Engineer: The target is a DUF4314 domain-containing protein from Streptococcus, possibly just one domain of it.

Target sequence: MNDKLLKRIKSSYPNGTRVRLVHMDDPHPVPVGTLGTVLDVDGIGSLLVSWDNGKVLMFSMALIKLKRS

Starting minibinder: SIEEEGEKVVQEAKKTHDFEKAIKKLKKIILKNVKDPKKRKEAKKDFKQIMEDFERYEKIGKKLSKNQRKDLYSAMVNNLRKHYLRLVRLYIL

The two are predicted to dock like this:
Amino acid sequence: MNDKLLKRIKSSYPNGTRVRLVHMDDPHPVPVGTLGTVLDVDGIGSLLVSWDNGKVLMFSMALIKLKRS
Amino acid sequence: SIEEEGEKVVQEAKKTHDFEKAIKKLKKIILKNVKDPKKRKEAKKDFKQIMEDFERYEKIGKKLSKNQRKDLYSAMVNNLRKHYLRLVRLYIL
């Protein structure tokens, strides 16, 4: 993980940020378009998100496309 | 194999939710197979970051509902496996 990229991700997705799932390359239980709240961004750029459908998932920014709401 | 050795530790964490112990065991497995001093230093830094992240996940988990905490633990198990396999590829393979 590039340190500049990690810093940019953390500044773009602070805890509490509202997001919408646009795309994810892996199988997942969350439909595209679902809204969620960022709980944490870890030291390698994985996002922990509490989705409004009740799921809590962790995934790499490399595998997911989000839009801030 | 080194992958199978790590998976046994990950499965222990899945059962016990003792991620601190699991991270320490995985660190031992990696360092046993890495001789280059620079790579050893980098691997130690990576495991320190993983430990700090998992400590934060535990704190977050205390604020979640029972079902959300179950999801979090499953995510932590998967995340730990991904970290381990990434470090095996980076430093050993």

Analyst: All structures and binding effects here are computational predictions, with no experimental measurements behind them.

Engineer: The first trial puts Y57R and R86E into the binder. How does it fare?

Analyst: It ranks lower than the start, which remains the working design. In helix 3, Y57 hydrogen-bonds to the target's D42 and lies against D42 and M58. Arginine keeps touching both and forms salt bridges with D40 and D42, while E86 in helix 4 loses a faint contact with the target's I44. The binder's A75 also leaves M58. The new charge pairs may not repay the loss of an aromatic ring, but either mutation could be responsible.

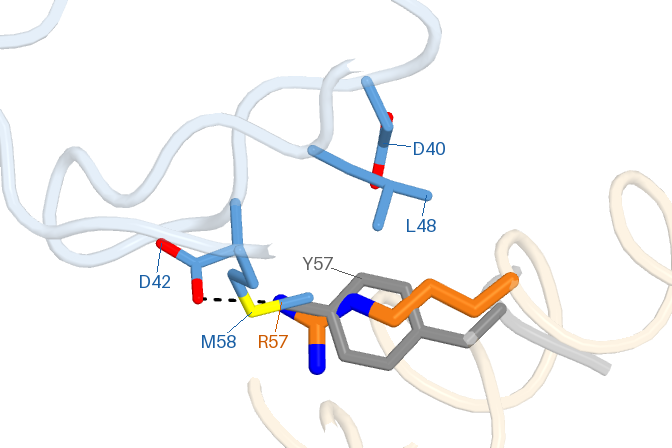
Y57R near target residues D40, D42, L48 and M58, with the old side chain gray, the new one orange and the target's residues blue. Throughout, dashed lines are the polar contacts of just the one model drawn; the text follows the consensus of the predictions, so the two can differ.

Engineer: What about R56K with I60K, both in helix 3?

Analyst: That pair is far inferior by the score, and no reliable binding arrangement emerges. Originally, R56 forms a salt bridge with the target's D40, and I60 nestles against its L39, D40 and L48. Lysine retains the charge at 56 but offers fewer hydrogen bonds, and at 60 it brings charge to a largely greasy patch. Either could hurt.

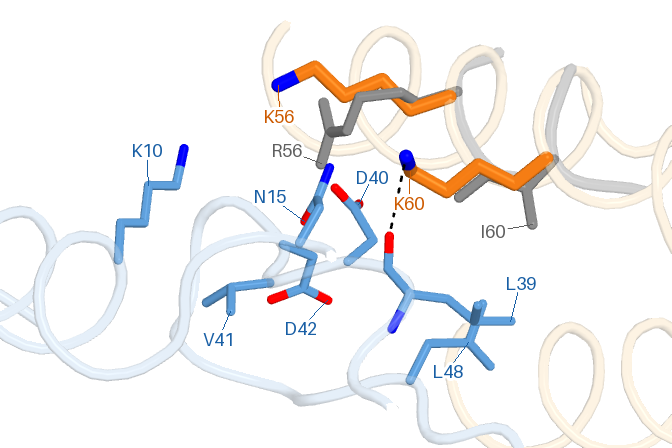
R56K and I60K, with target residues including L39, D40, D42 and L48.

Engineer: And D53Q alone?

Analyst: It ranks lower. D53, in helix 3, sits close to the like charge of the target's D42, yet also hydrogen-bonds to the backbone of G43. Glutamine removes the repulsion but loses that bond, and the binder's Y57 swaps its hydrogen bond from D42 to D40. I infer that the aspartate's fit is worth more than its charge costs.

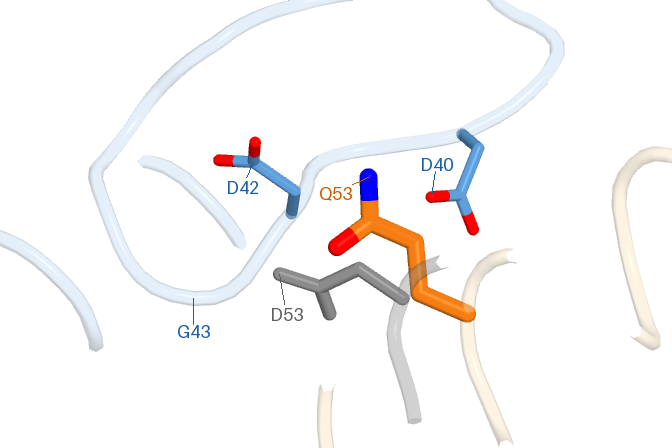
D53Q beside target residues D40, D42 and G43.

Engineer: Does K82E in helix 4 change anything?

Analyst: The ranking is about level, and the mutation isn't kept. Neither side chain has a lasting contact with the target, which may explain why reversing the charge is tolerated. A salt bridge appears elsewhere, between the binder's D71 and the target's K55, without a clear benefit.

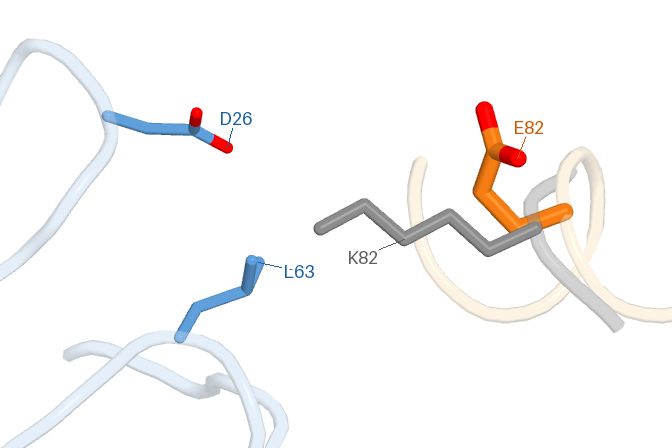
K82E with target residues D26 and L63.

Engineer: How about L80A, in the same helix?

Analyst: By the score it is essentially tied, so the starting sequence stays. Neither leucine nor alanine engages the target steadily, and the larger side chain seems dispensable here.

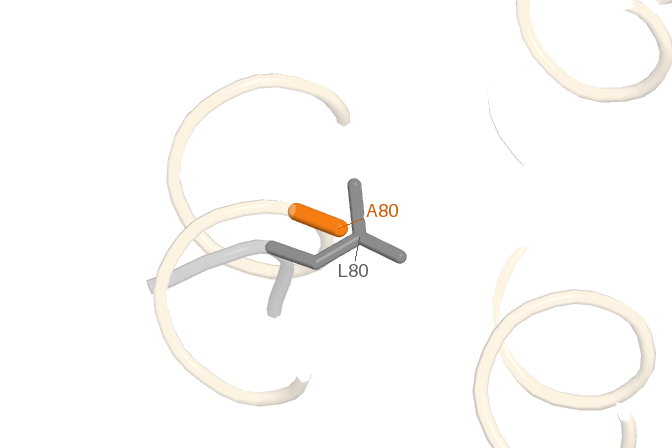
L80A, with no target residue near enough to be drawn.

Engineer: The next trial combines L64F, L72V and R86E.

Analyst: It ranks far lower, and its placement on the target is uncertain. Beforehand, L72 in helix 4 rests on the target's L48, while L64 in a loop only grazes L39 and R86 grazes I44. A shorter valine might fail to reach L48, though the bulkier loop residue or the charge reversal could also be to blame.

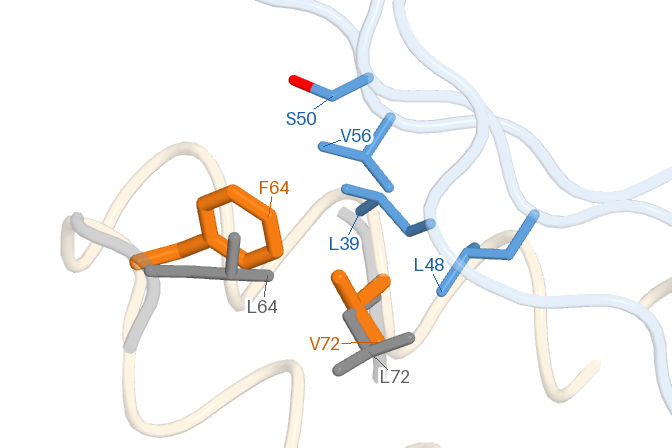
L64F and L72V near target residues L39, L48, S50 and V56.

Engineer: What happens with D53Y, R56V and A75G?

Analyst: The result is far inferior by the score, with no dependable model of the complex. These mutations replace the side chains that bond to the target's G43 and D40, and remove the methyl group that meets its M58. Glycine also tends to destabilize a helix. Their separate costs are unknown.

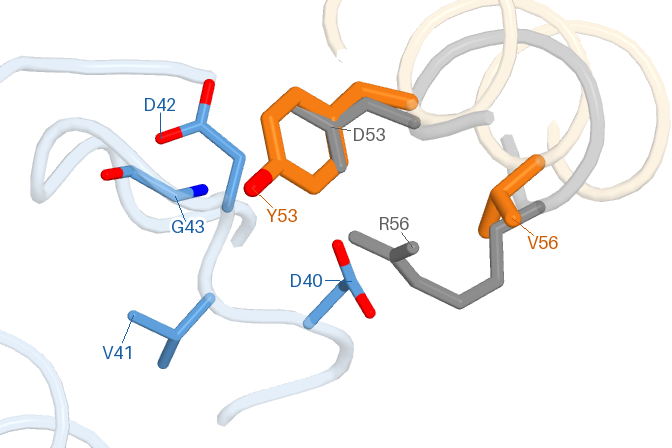
D53Y and R56V facing target residues D40, V41, D42 and G43.

Engineer: And N79K with Y84F, both in helix 4?

Analyst: This one ranks higher and becomes the working design. N79 touches only the target's M58. Lysine preserves that contact and adds a salt bridge with D42 and a hydrogen bond to S46, its long chain delivering a positive charge to an acidic spot. Position 84 has no stable target contact either way, so K79 is the likelier contributor, although the trial doesn't isolate it.

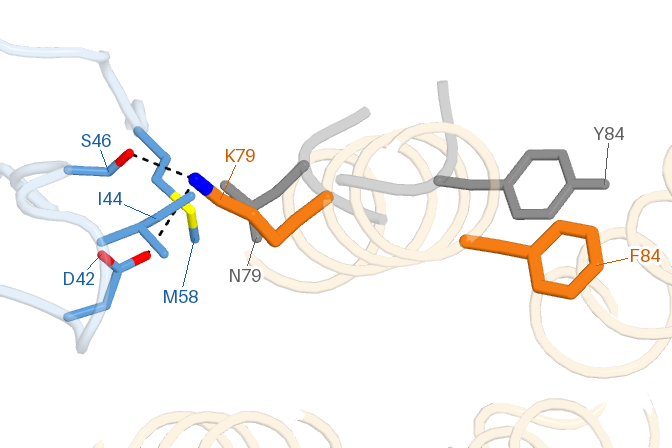
N79K and Y84F with target residues D42, I44, S46 and M58.

Engineer: On that background, what do L80A, H83N and L93Q do?

Analyst: Together they are superior by the score, and all three carry forward. H83 leans on I44 in a target loop, whereas the smaller asparagine just brushes it, and the binder's K79 and R86 now settle against I44. Perhaps the smaller residue makes room for them. Positions 80 and 93, the binder's last residue, hold no steady target contact. L80A alone was neutral earlier, but the credit here can't be assigned.

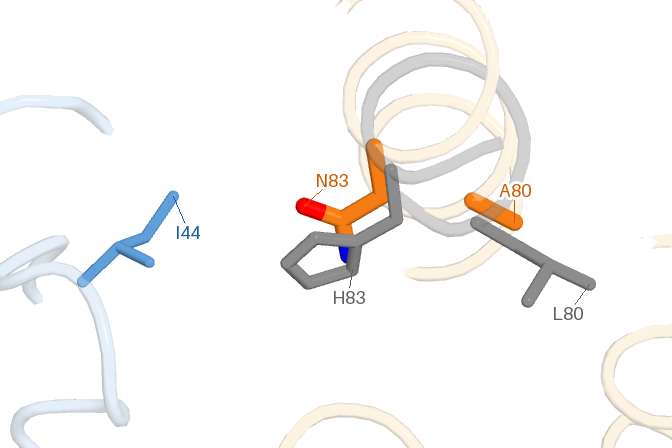
H83N and L80A, shown with target residue I44.

Engineer: Next is I60L with D71M.

Analyst: The pair ranks lower, so it is dropped. Leucine at 60 still meets the target's L39 and D40 but misses L48. In the working design, D71 in helix 4 has a salt bridge to K55 and a hydrogen bond to the V56 backbone. Methionine touches both target residues but makes neither bond, and the binder's Q68 loses its hydrogen bond to S50. Both shape and polar pairing may contribute.

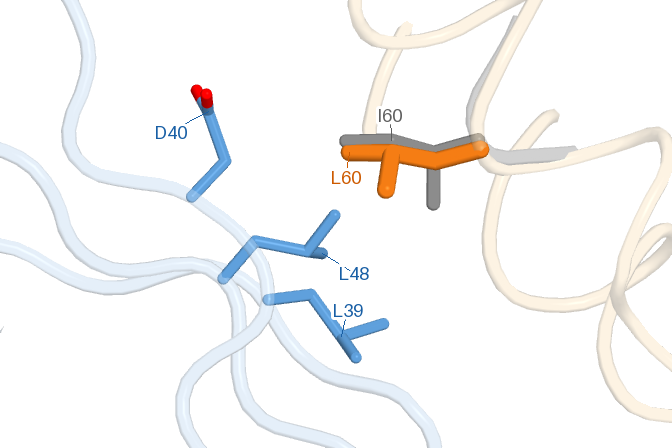
I60L beside target residues L39, D40 and L48.

Engineer: How do Q49T and I60R compare?

Analyst: They rank far below the working design. Threonine at 49, in helix 3, maintains glutamine's contact with the target's G43. Arginine at 60 gives up D40 and L48, instead reaching N15 and hydrogen-bonding to the backbone of L39. That larger rearrangement makes I60R the stronger suspect: a new polar bond may be poor compensation for leaving the hydrophobic L48.

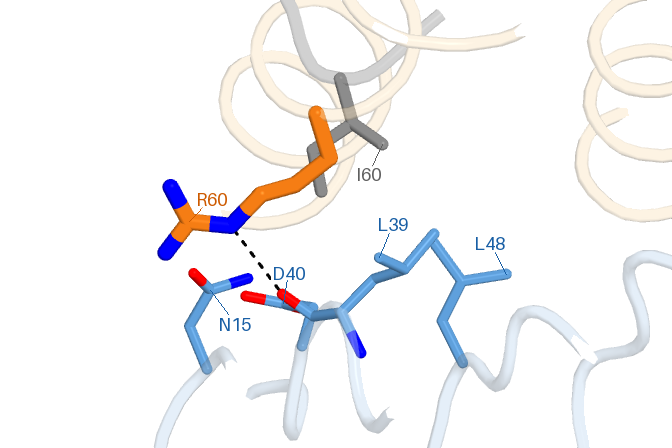
I60R among target residues N15, L39, D40 and L48.

Engineer: What does Y57F do by itself?

Analyst: It is superior by the score and joins the working design. Phenylalanine keeps the ring against the target's D42 and M58 while giving up the hydrogen bond to D42, and the binder's K79 slips off I44. Lost contacts alone don't explain a gain. Possibly the hydroxyl costs more to pull out of water than it returns, now that K79 also pairs with D42.

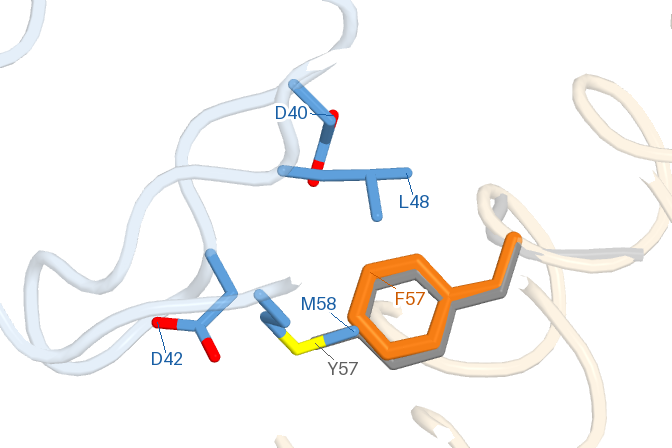
Y57F with target residues D40, D42, L48 and M58.

Engineer: Then F57R, L64M and Q68S together?

Analyst: That combination ranks much lower. R57 forms a salt bridge with the target's D42 and still touches M58, and M64 finds V56. But Q68 in helix 4 hydrogen-bonds to S50 and lies along V56, whereas the short serine only skims G54 and V56. Losing the ring or glutamine's reach could explain the drop. As in the first trial, a variant with arginine at 57 falls behind despite charge pairing, though neither trial tests it alone.

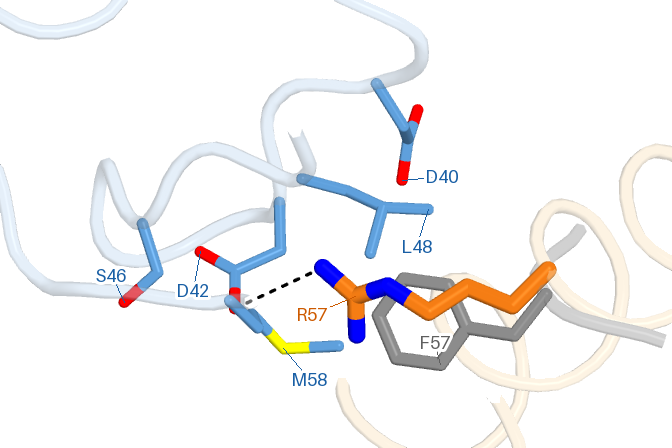
F57R near target residues D40, D42, S46, L48 and M58.

Engineer: What is the outcome for D53N with L72R?

Analyst: It is far inferior by the score, and the predictions can't place the binder with confidence. Asparagine removes the charge from the residue that bonds to the target's G43, while arginine puts a long, charged chain where leucine meets L48. Burying that charge is a plausible problem, but D53Q ranked lower alone, so position 53 may share the blame.

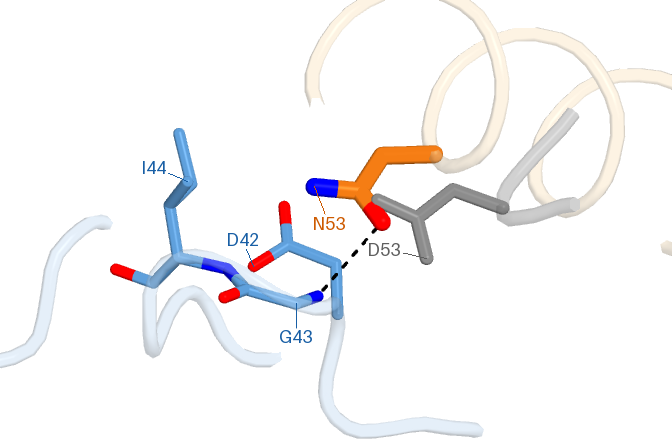
D53N beside target residues D42, G43 and I44.

Engineer: And the single mutation F57D?

Analyst: It ranks far lower. The ring's contacts with the target's D42 and M58 vanish, and aspartate places a negative charge near D40. Further off, the binder's K79 loses its bond to S46 and R86 leaves I44. Repulsion and lost hydrophobic contact probably act together, consistent with this site preferring an uncharged ring.

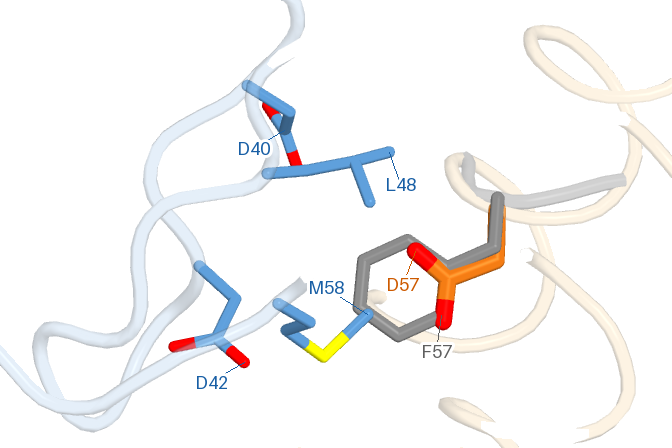
F57D facing target residues D40, D42, L48 and M58.

Engineer: How about R56A with R86H?

Analyst: By the score it is greatly inferior, and no trustworthy docked structure results. In the working design, R56 has a salt bridge to the target's D40 and a hydrogen bond to the V41 backbone, neither of which alanine's methyl group can supply. Histidine at 86 may also disturb the contact with I44. Every variant replacing R56 falls sharply, though always with other mutations present.

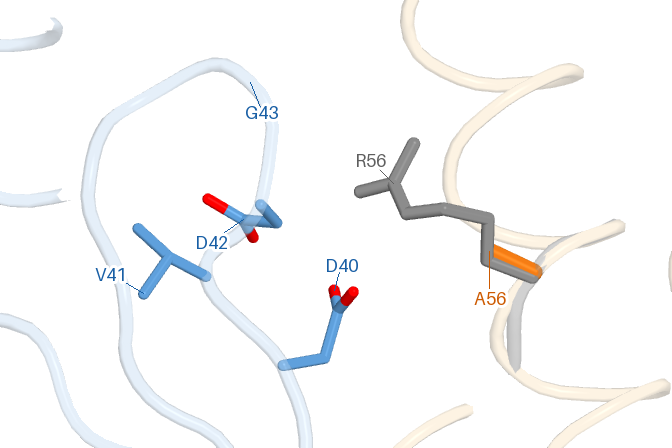
R56A, with the variant laid onto the earlier design's pose, near target residues D40, V41, D42 and G43.

Engineer: Which design is best overall?

Analyst: The one carrying Y57F, N79K, L80A, H83N, Y84F and L93Q. It ranks far higher than the start, and its interface is predicted with confidence.

Final sequence: SIEEEGEKVVQEAKKTHDFEKAIKKLKKIILKNVKDPKKRKEAKKDFKQIMEDFERFEKIGKKLSKNQRKDLYSAMVNKARKNFLRLVRLYIQ

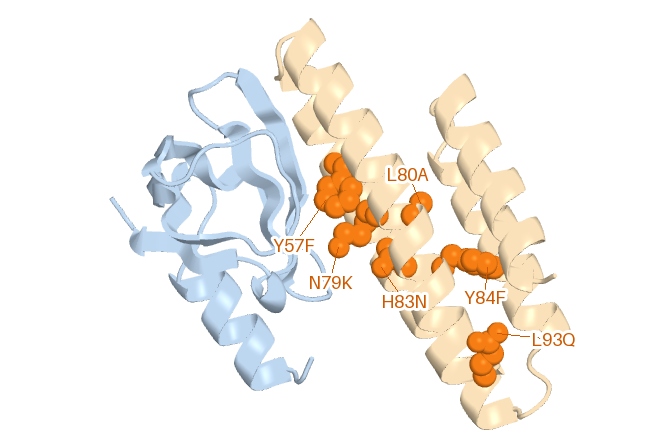
The whole final complex, with the target pale blue, the binder pale orange and side chains that differ from the start as orange spheres.

Engineer: So what does this target want from a binder?

Analyst: The predictions favor two helices covering its strands and the G43–I44 loop. For hydrophobic contact, they favor the binder's F57 on the target's M58, I60 on L39 and L48, and L72 on L48, with the small A75 beside M58. Positive side chains suit the target's acids: R56 for D40, and K79 for D42 and S46. The binder's D53 and D71 bond to the target backbone at G43 and V56, D71 also pairs with K55, and Q68 reaches S50. Around the loop, Q49 meets G43 and R86 meets I44.

The predictions argue against charge at 57, 60 or 72, against shortening R56 or Q68, and against replacing D53 merely because it neighbors another acid. Most of those warnings come from combined mutations. The firmest, from single changes, are to keep aspartate over glutamine at 53, and phenylalanine over tyrosine or, especially, aspartate at 57.